Q: The target is RutF, a flavin reductase (DIM6/NTAB) family NADH-FMN oxidoreductase from Micromonospora.

Target sequence, possibly a single domain: MDEDDLSVPHRPDTGWLCADCARPWPCPIFRGRLRILYHRESDKLVTFMEHFRERAAEELTDLSPAEIEARFLGWISDPPPRRRLRSI

Starting nanobody, numbered sequentially along the chain: QVQLQESGGGLVQAGGSLRLSCAASERIFIFYDVGWFRQAPGREREFLAQINSGGTRIYYAESVKDRTTISRDNAKNTVYLEMNNLNADDTGIYFCAANFFAVPGRESRYDYWGQGTQVTVSS

Predicted structure:
């Protein structure tokens, strides 16, 4: 699956798995899309993801607050996975 | 997180058409499904149409499917609703709404709503 293929949306199902690749959402593809969209705007990316962190904390009651924080916000400061992307 | 603004409402003659726009302020709107709803006075809100983020899956309410078109232009961050052959029962406030979660069919949850635009159909 390609970060550029917006016909495959990589959005969460009601169980917070990616509906297209079945990984925990935000999946690696969608993380990549967000890094492109919010390039050099990590404050806005944090604001966007905080909305989902708050909702997920209410719905994923089997995860600790630390696990929720790491999943929804912790990846933002990580380096992106090394992968050759199409020129964009 | 997305802020939605409807436009294009107003007074329309019976038999006429409406063309509504739903514009968003944030670029992430391209990742959202968008639906159109309406509410007549004294009635419950009614689903009209939904378009997915990619524009490849479209759903219409059966009652309006033969005269309604939903479309989107992601470069303009805008979704459109066109409805033809209007009658008095089409009078109401029209809302666009956005949903991020993947759910089957038109059972999507809509977390973000515009303020609505009034459409009034005169005889």
């Amino acid at each position: 699956m390609d970060e550029d293929d917006l016909s495959v949306p990589h959005r969460p199902d009601t169980g917070w798995l990616c509906a297209d690749c079945a990984r925990p959402w935000p999946c690696p593809i969608f993380r990549g899309r967000l890094r492109i969209l919010y390039h050099r705007e990590s404050d806005k990316l944090v604001t966007f993801m905080e909305h989902f962190r708050e909702r997920a904390a209410e719905e994923l009651t089997d995860l600790s607050p630390a696990e929720i924080e790491a999943r929804f916000l912790g990846w933002i400061s990580d380096p992106p996975p090394r992968r050759r992307l199409r020129s964009i | 997180q997305v802020q939605l603004q409807e436009s294009g409402g107003g007074l329309v003659q019976a038999g006429g058409s409406l063309r509504l726009s739903c514009a968003a302020s944030e670029r992430i709107f391209i990742f959202y499904d968008v639906g159109w709803f309406r509410q007549a006075p004294g009635r419950e809100r009614e689903f009209l149409a939904q378009i997915n983020s990619g524009g490849t899956r479209i759903y219409y309410a059966e009652s309006v499917k033969d005269r309604t078109t939903i479309s989107r232009d992601n470069a303009k961050n805008t979704v459109y609703l066109e409805m033809n052959n209007l009658n008095a029962d089409d009078t109401g406030i029209y809302f666009c709404a956005a949903n991020f979660f993947a759910v089957p069919g038109r059972e999507s949850r809509y977390d973000y709503w515009g303020q609505g635009t009034q459409v009034t159909v005169s005889s």

A: Every structure here is computed, and the verdicts on binding come from those models rather than from measurements.

Q: Determine whether predicted binding rises after A to L at binder position 102 and D to I at 111.

A: No, it falls sharply. In CDR3, A102 shares a backbone hydrogen bond with target P12, and D111 forms a salt bridge with target R55. The candidate loses both. L102 only grazes the target, and I111 rests against target H51 and F52 but cannot pair with a charge.

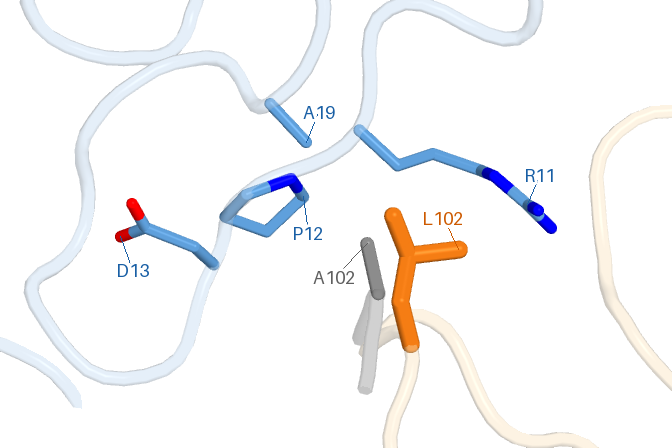
The A to L swap at 102 near target R11, P12, D13 and A19, with the old side chain gray, the new one orange and target residues blue. Here and below, any dashes link polar atoms that lie close in one sampled model; the description keeps to bonds found in a majority of the models.

Q: Is the candidate with G to L at 54 and D to F at 111 worth pursuing for binding?

A: No, it is predicted to bind far worse, and no reliable bound arrangement emerges. G54, in CDR2, skims target L6. Added bulk there or removal of the acid at 111 could be responsible, but there are no new contacts to judge by.

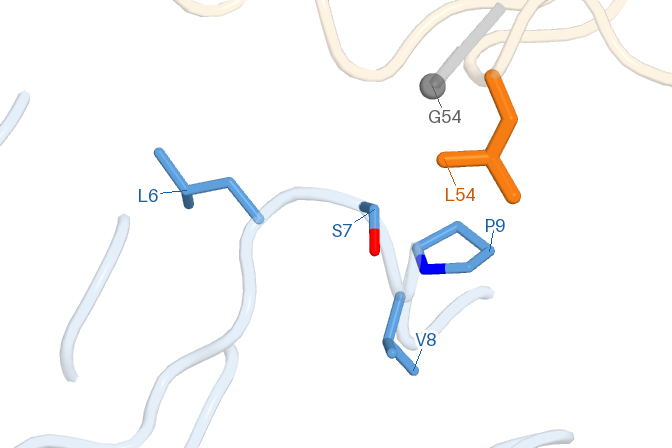
The G to L swap at 54 near target L6, S7, V8 and P9.

Q: Do Y to P at 32, D to S at 33 and F to W at 100 strengthen the binder's hold?

A: No, modelled binding gets weaker. In CDR1, position 32 makes little contact either way, but serine gives up D33's salt bridge to target R11. At CDR3 position 100, tryptophan keeps target F30 and F52 and reaches F48, while losing phenylalanine's contacts with R11, P12 and W25.

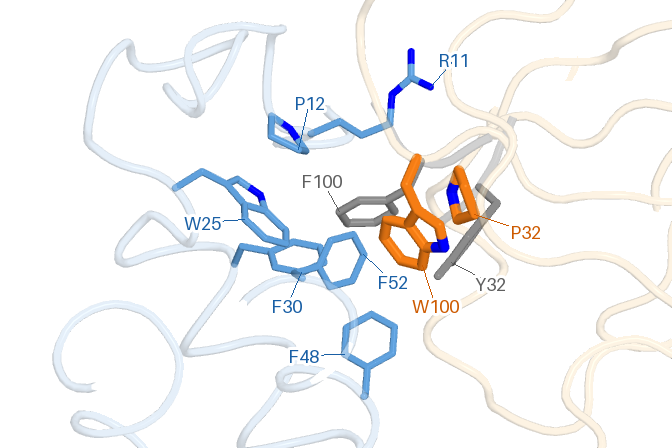
The swaps F to W at 100 and Y to P at 32, with target R11, P12, W25, F30, F48 and F52.

Q: Determine whether predicted binding rises with F to L at 31, F to Y at 100 and D to N at 111.

A: No, it drops steeply. L31 trades target L6 for L37, and Y100 loses target P12 while bringing a hydroxyl into an oily pocket. N111 resembles aspartate in shape, but it is uncharged and lets go of target R55. Any of these may contribute.

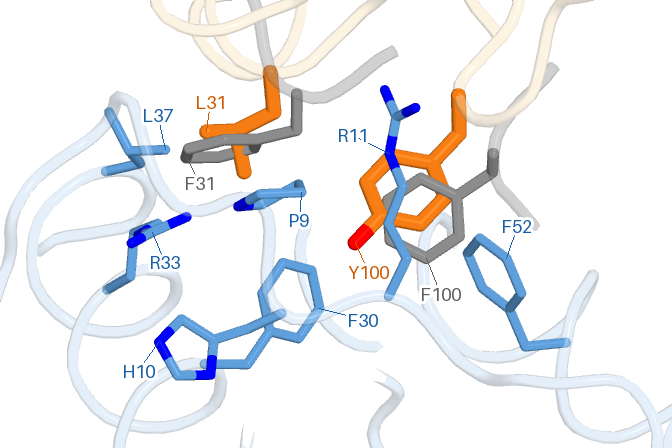
The swaps F to Y at 100 and F to L at 31, with target R11, F30, R33, L37 and F52 among the residues shown.

Q: Is the candidate with I to V at 28 and F to L at 100 worth pursuing?

A: Not for binding, which is predicted to stay about the same. V28, in CDR1, keeps target L37 and F48 and adds Y38. L100 loses target F30 but retains the rest of the pocket, and its backbone hydrogen-bonds to target R11. An aromatic ring seems optional there. The starting design remains the baseline.

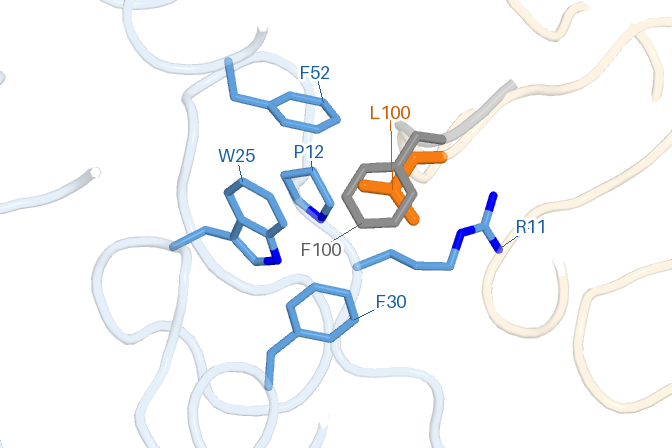
The F to L swap at 100 among target R11, P12, W25, F30 and F52.

Q: Do R to M at 27, I to S at 28 and F to E at 101 tighten the grip?

A: No, computed binding gets much weaker, and the model finds no dependable placement. The swaps remove R27's salt bridge to target E41, I28's hydrophobic contact with target L37 and F48, and the F101 ring that lies against target P12, W16, F52 and R55. Their separate costs are unknown.

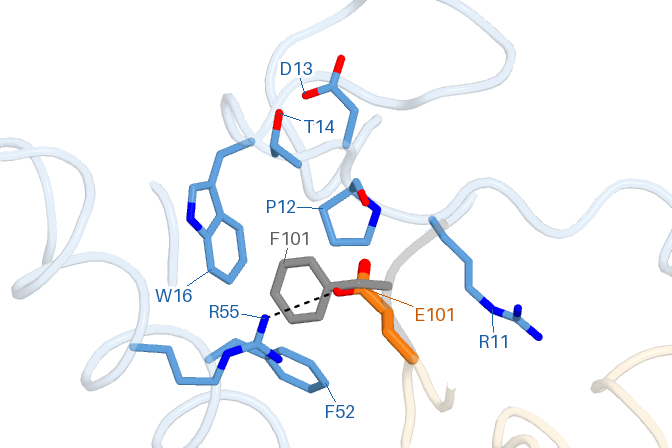
The F to E swap at 101 near target P12, D13, W16, F52 and R55.

Q: Determine whether predicted binding rises after I to V at 28 and R to L at 109.

A: Yes, it rises, and this candidate becomes the baseline. V28 again adds target Y38. R109, in CDR3, sits close to target R55, positive against positive, whereas L109 makes no lasting contact. Since V28 brought no gain alongside L100, relief of that repulsion is the likelier cause, though it is not tested alone.

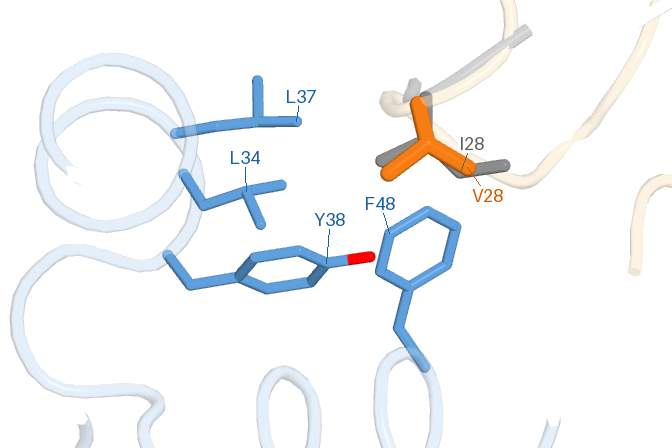
The I to V swap at 28 beside target L34, L37, Y38 and F48.

Q: Is it worth pursuing G to S at 54 with A to V at 102?

A: Yes, the candidate is predicted to bind better, and both swaps join the baseline. S54 settles against target S7, which glycine only brushes, although neighboring binder residues lose target L6. V102 keeps the backbone bond to target P12 and adds contact with R11 and A19. Modest growth may suit these sites better than leucine does.

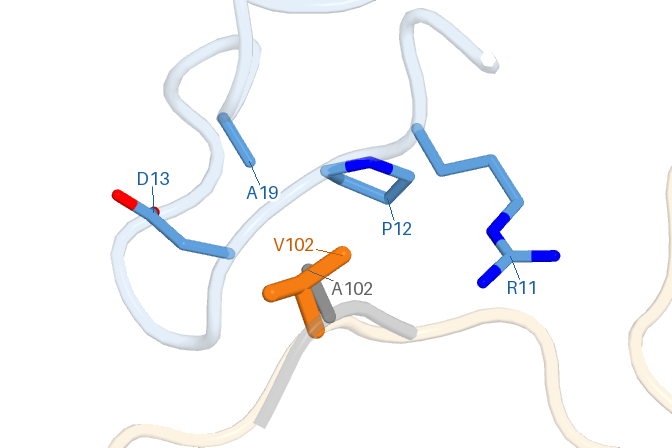
The A to V swap at 102 beside target R11, P12, D13 and A19.

Q: Do F to L at 100 and F to K at 101 strengthen the hold?

A: No, predicted binding gets much weaker. L100 keeps phenylalanine's contacts. K101 reaches target D13 and T14 and forms a salt bridge with E59, but it loses target F52 and puts a positive charge near R55. Binder F31 also loses a backbone bond to target R11. The losses apparently outweigh the new bridge.

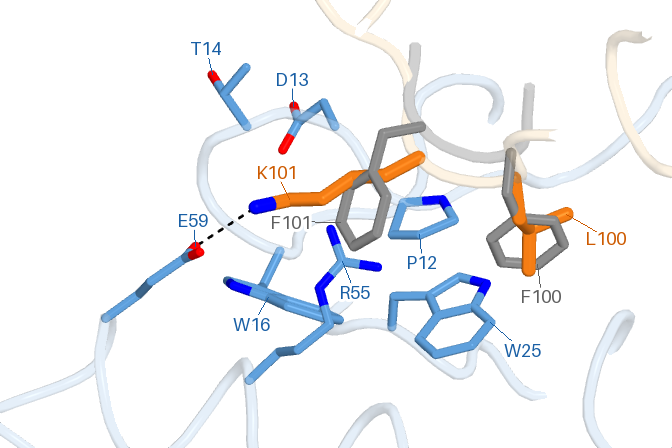
The swaps F to K at 101 and F to L at 100, with target P12, D13, T14, W16, W25, R55 and E59.

Q: Determine whether predicted binding rises with S to G at 53, F to L at 100 and F to K at 101.

A: No, it falls below the baseline, though less steeply. Glycine removes a faint CDR2 contact with target L6, P9 and R11. L100 keeps its pocket, and K101 again trades target F52 for the E59 bridge, now without crowding R55. That might soften the loss.

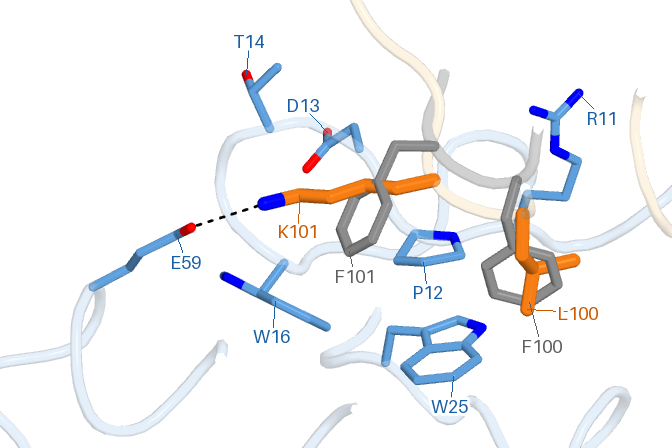
The swaps F to L at 100 and F to K at 101, with target R11, P12, D13, T14, W16, W25 and E59.

Q: Is the candidate with Y to M at 32, F to L at 100 and F to K at 101 worth pursuing?

A: Yes, it is predicted to bind better, and all three swaps enter the baseline. Y32 leans on target F48, which M32 hardly reaches. Binder V2 now meets F48, and binder E26 hydrogen-bonds to target Y38 as V28 withdraws from it. L100 holds its pocket. K101 bridges to target E59 and bonds to the T14 backbone, despite nearby R55.

The swaps at 100 and 101 fare badly without M32, so methionine makes the difference in this setting, perhaps by letting the binder seat differently.

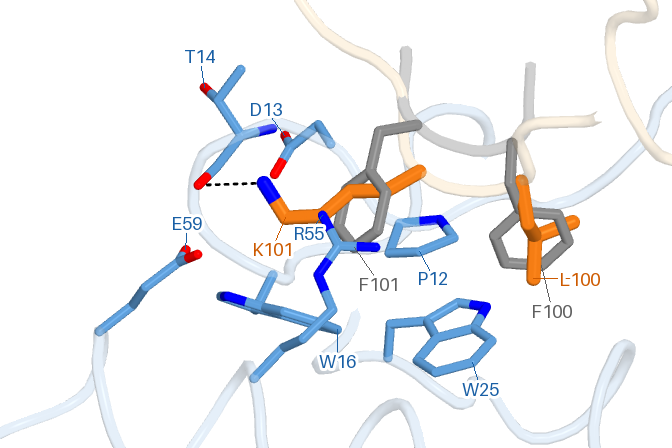
The swaps F to K at 101 and F to L at 100, shown with target P12, D13, T14, W16, W25, R55 and E59.

Q: Do L to F at 100 and Y to D at 112 strengthen the hold?

A: No, modelled binding gets far weaker. F100 makes the same contacts as leucine. Y112, in CDR3, only skirts target F48, H51 and F52, and aspartate leaves them altogether. Binder E26 loses its bond to target Y38, and S54 leaves target S7. These small changes do not readily explain so large a drop.

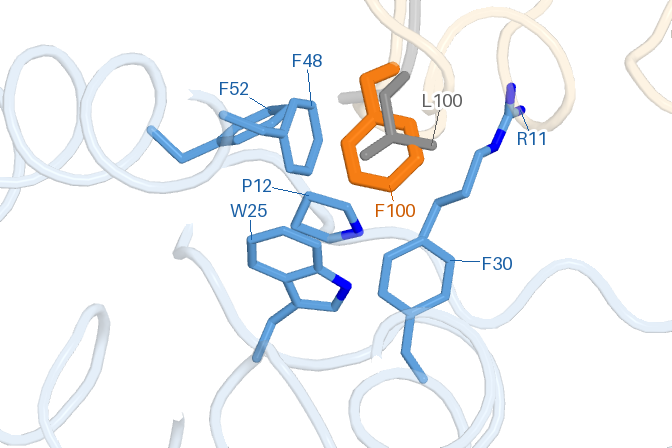
The L to F swap at 100 among target R11, P12, W25, F30, F48 and F52.

Q: Determine whether predicted binding rises after E to D at 26, S to A at 54 and D to M at 111.

A: No, it falls a long way. D26 preserves the bond to target Y38, while A54 loses target S7. M111 lies against target H51 and F52 but forfeits aspartate's hydrogen bond to H51 and salt bridge to R55. Every candidate lacking D111 fares badly, which implicates it, although other swaps always come along.

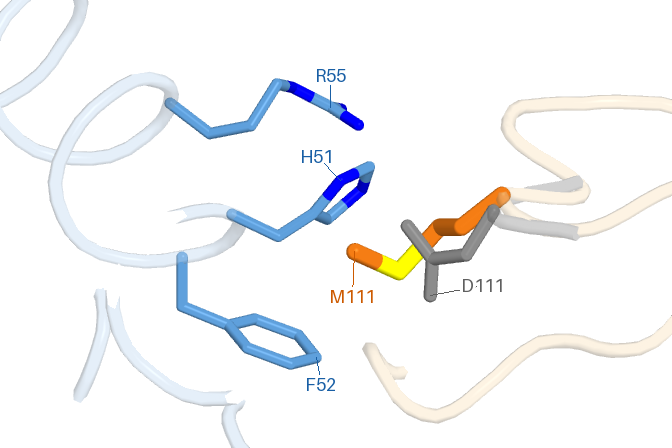
The D to M swap at 111 beside target H51, F52 and R55.

Q: Is it worth pursuing F to Y at 31 with L to Y at 100?

A: No, the candidate is predicted to bind much worse. Y31 trades target P9 for L37. Y100 keeps the pocket contacts but loses the backbone bond to target R11, and neighboring K101 loses target T14. Both swaps bring hydroxyls to largely nonpolar surfaces, where shedding water may be costly.

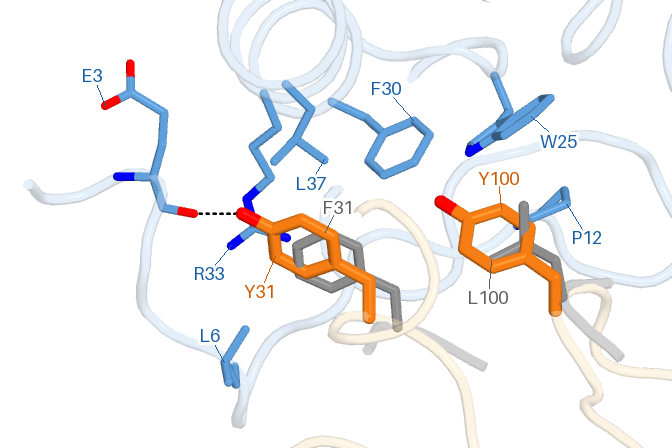
The swaps L to Y at 100 and F to Y at 31, with target L6, P12, W25, F30, R33 and L37 among the residues shown.

Q: Do S to A at 54 and R to K at 106 strengthen the hold?

A: No, predicted binding stays roughly where it was, and the baseline stands. Here alanine meets target S7 as serine does, and neither residue at CDR3 position 106 keeps a steady contact. The serine hydroxyl looks dispensable, which adds to the suspicion that losing D111 caused the earlier drop with A54.

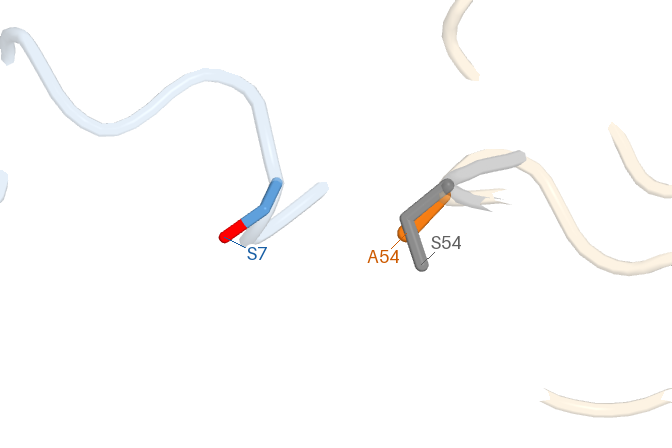
The S to A swap at 54 beside target S7.

Q: Determine whether predicted binding rises after F to E at 31 and D to Q at 33.

A: No, it falls heavily. E31 gains a salt bridge to target R33 but loses the ring's contact with target L6 and P9. Q33 reduces the salt bridge with target R11 to a hydrogen bond. The new charge pair seems a poor exchange for both.

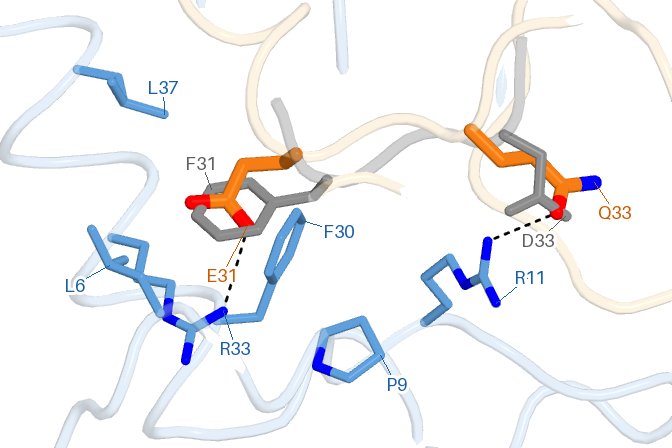
The swaps F to E at 31 and D to Q at 33, with target L6, P9, R11, F30, R33 and L37.

Q: Which design comes out best overall?

A: The baseline carrying V28, M32, S54, L100, K101, V102 and L109. It is predicted to bind far better than the start, with a confidently modelled interface.

Its sequence: QVQLQESGGGLVQAGGSLRLSCAASERVFIFMDVGWFRQAPGREREFLAQINSSGTRIYYAESVKDRTTISRDNAKNTVYLEMNNLNADDTGIYFCAANLKVVPGRESLYDYWGQGTQVTVSS

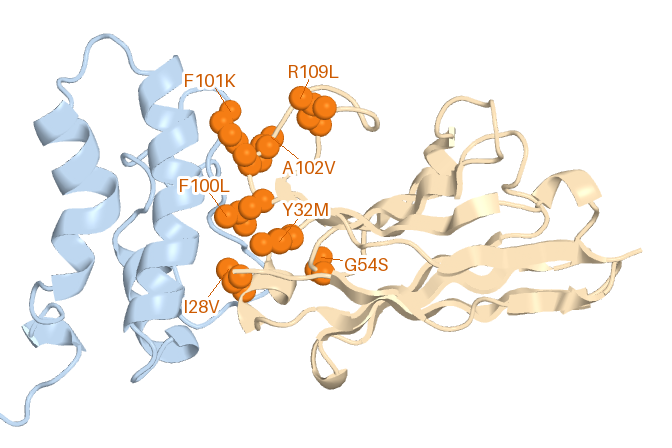
The final complex, with the target pale blue, the binder pale orange and side chains that differ from the start as orange spheres.

Q: What does this target want from a binder?

A: The predictions favor a hydrophobic core flanked by paired charges. Binder position 100 wants leucine or phenylalanine against target P12, W25, F30 and F52, and F31 covers target L6, P9, F30 and R33. Aspartates at binder positions 33 and 111 pair with target R11 and R55.

Binder positions 99, 100 and 102 make backbone bonds to target R11 and P12, with compact side chains favored at 102 and, near target S7, at 54. Binder V2 and V28 cover target F48, and E26 bonds to target Y38. Lysine at 101 reaches target E59, but it appears in an improved candidate only alongside M32.

The predictions argue against giving up either aspartate, F31 or Y112, against tyrosine or tryptophan at 100, against leucine at 54 or 102, and against arginine at 109 beside target R55. Most of this is inferred from combined swaps, so it is less certain for any single position.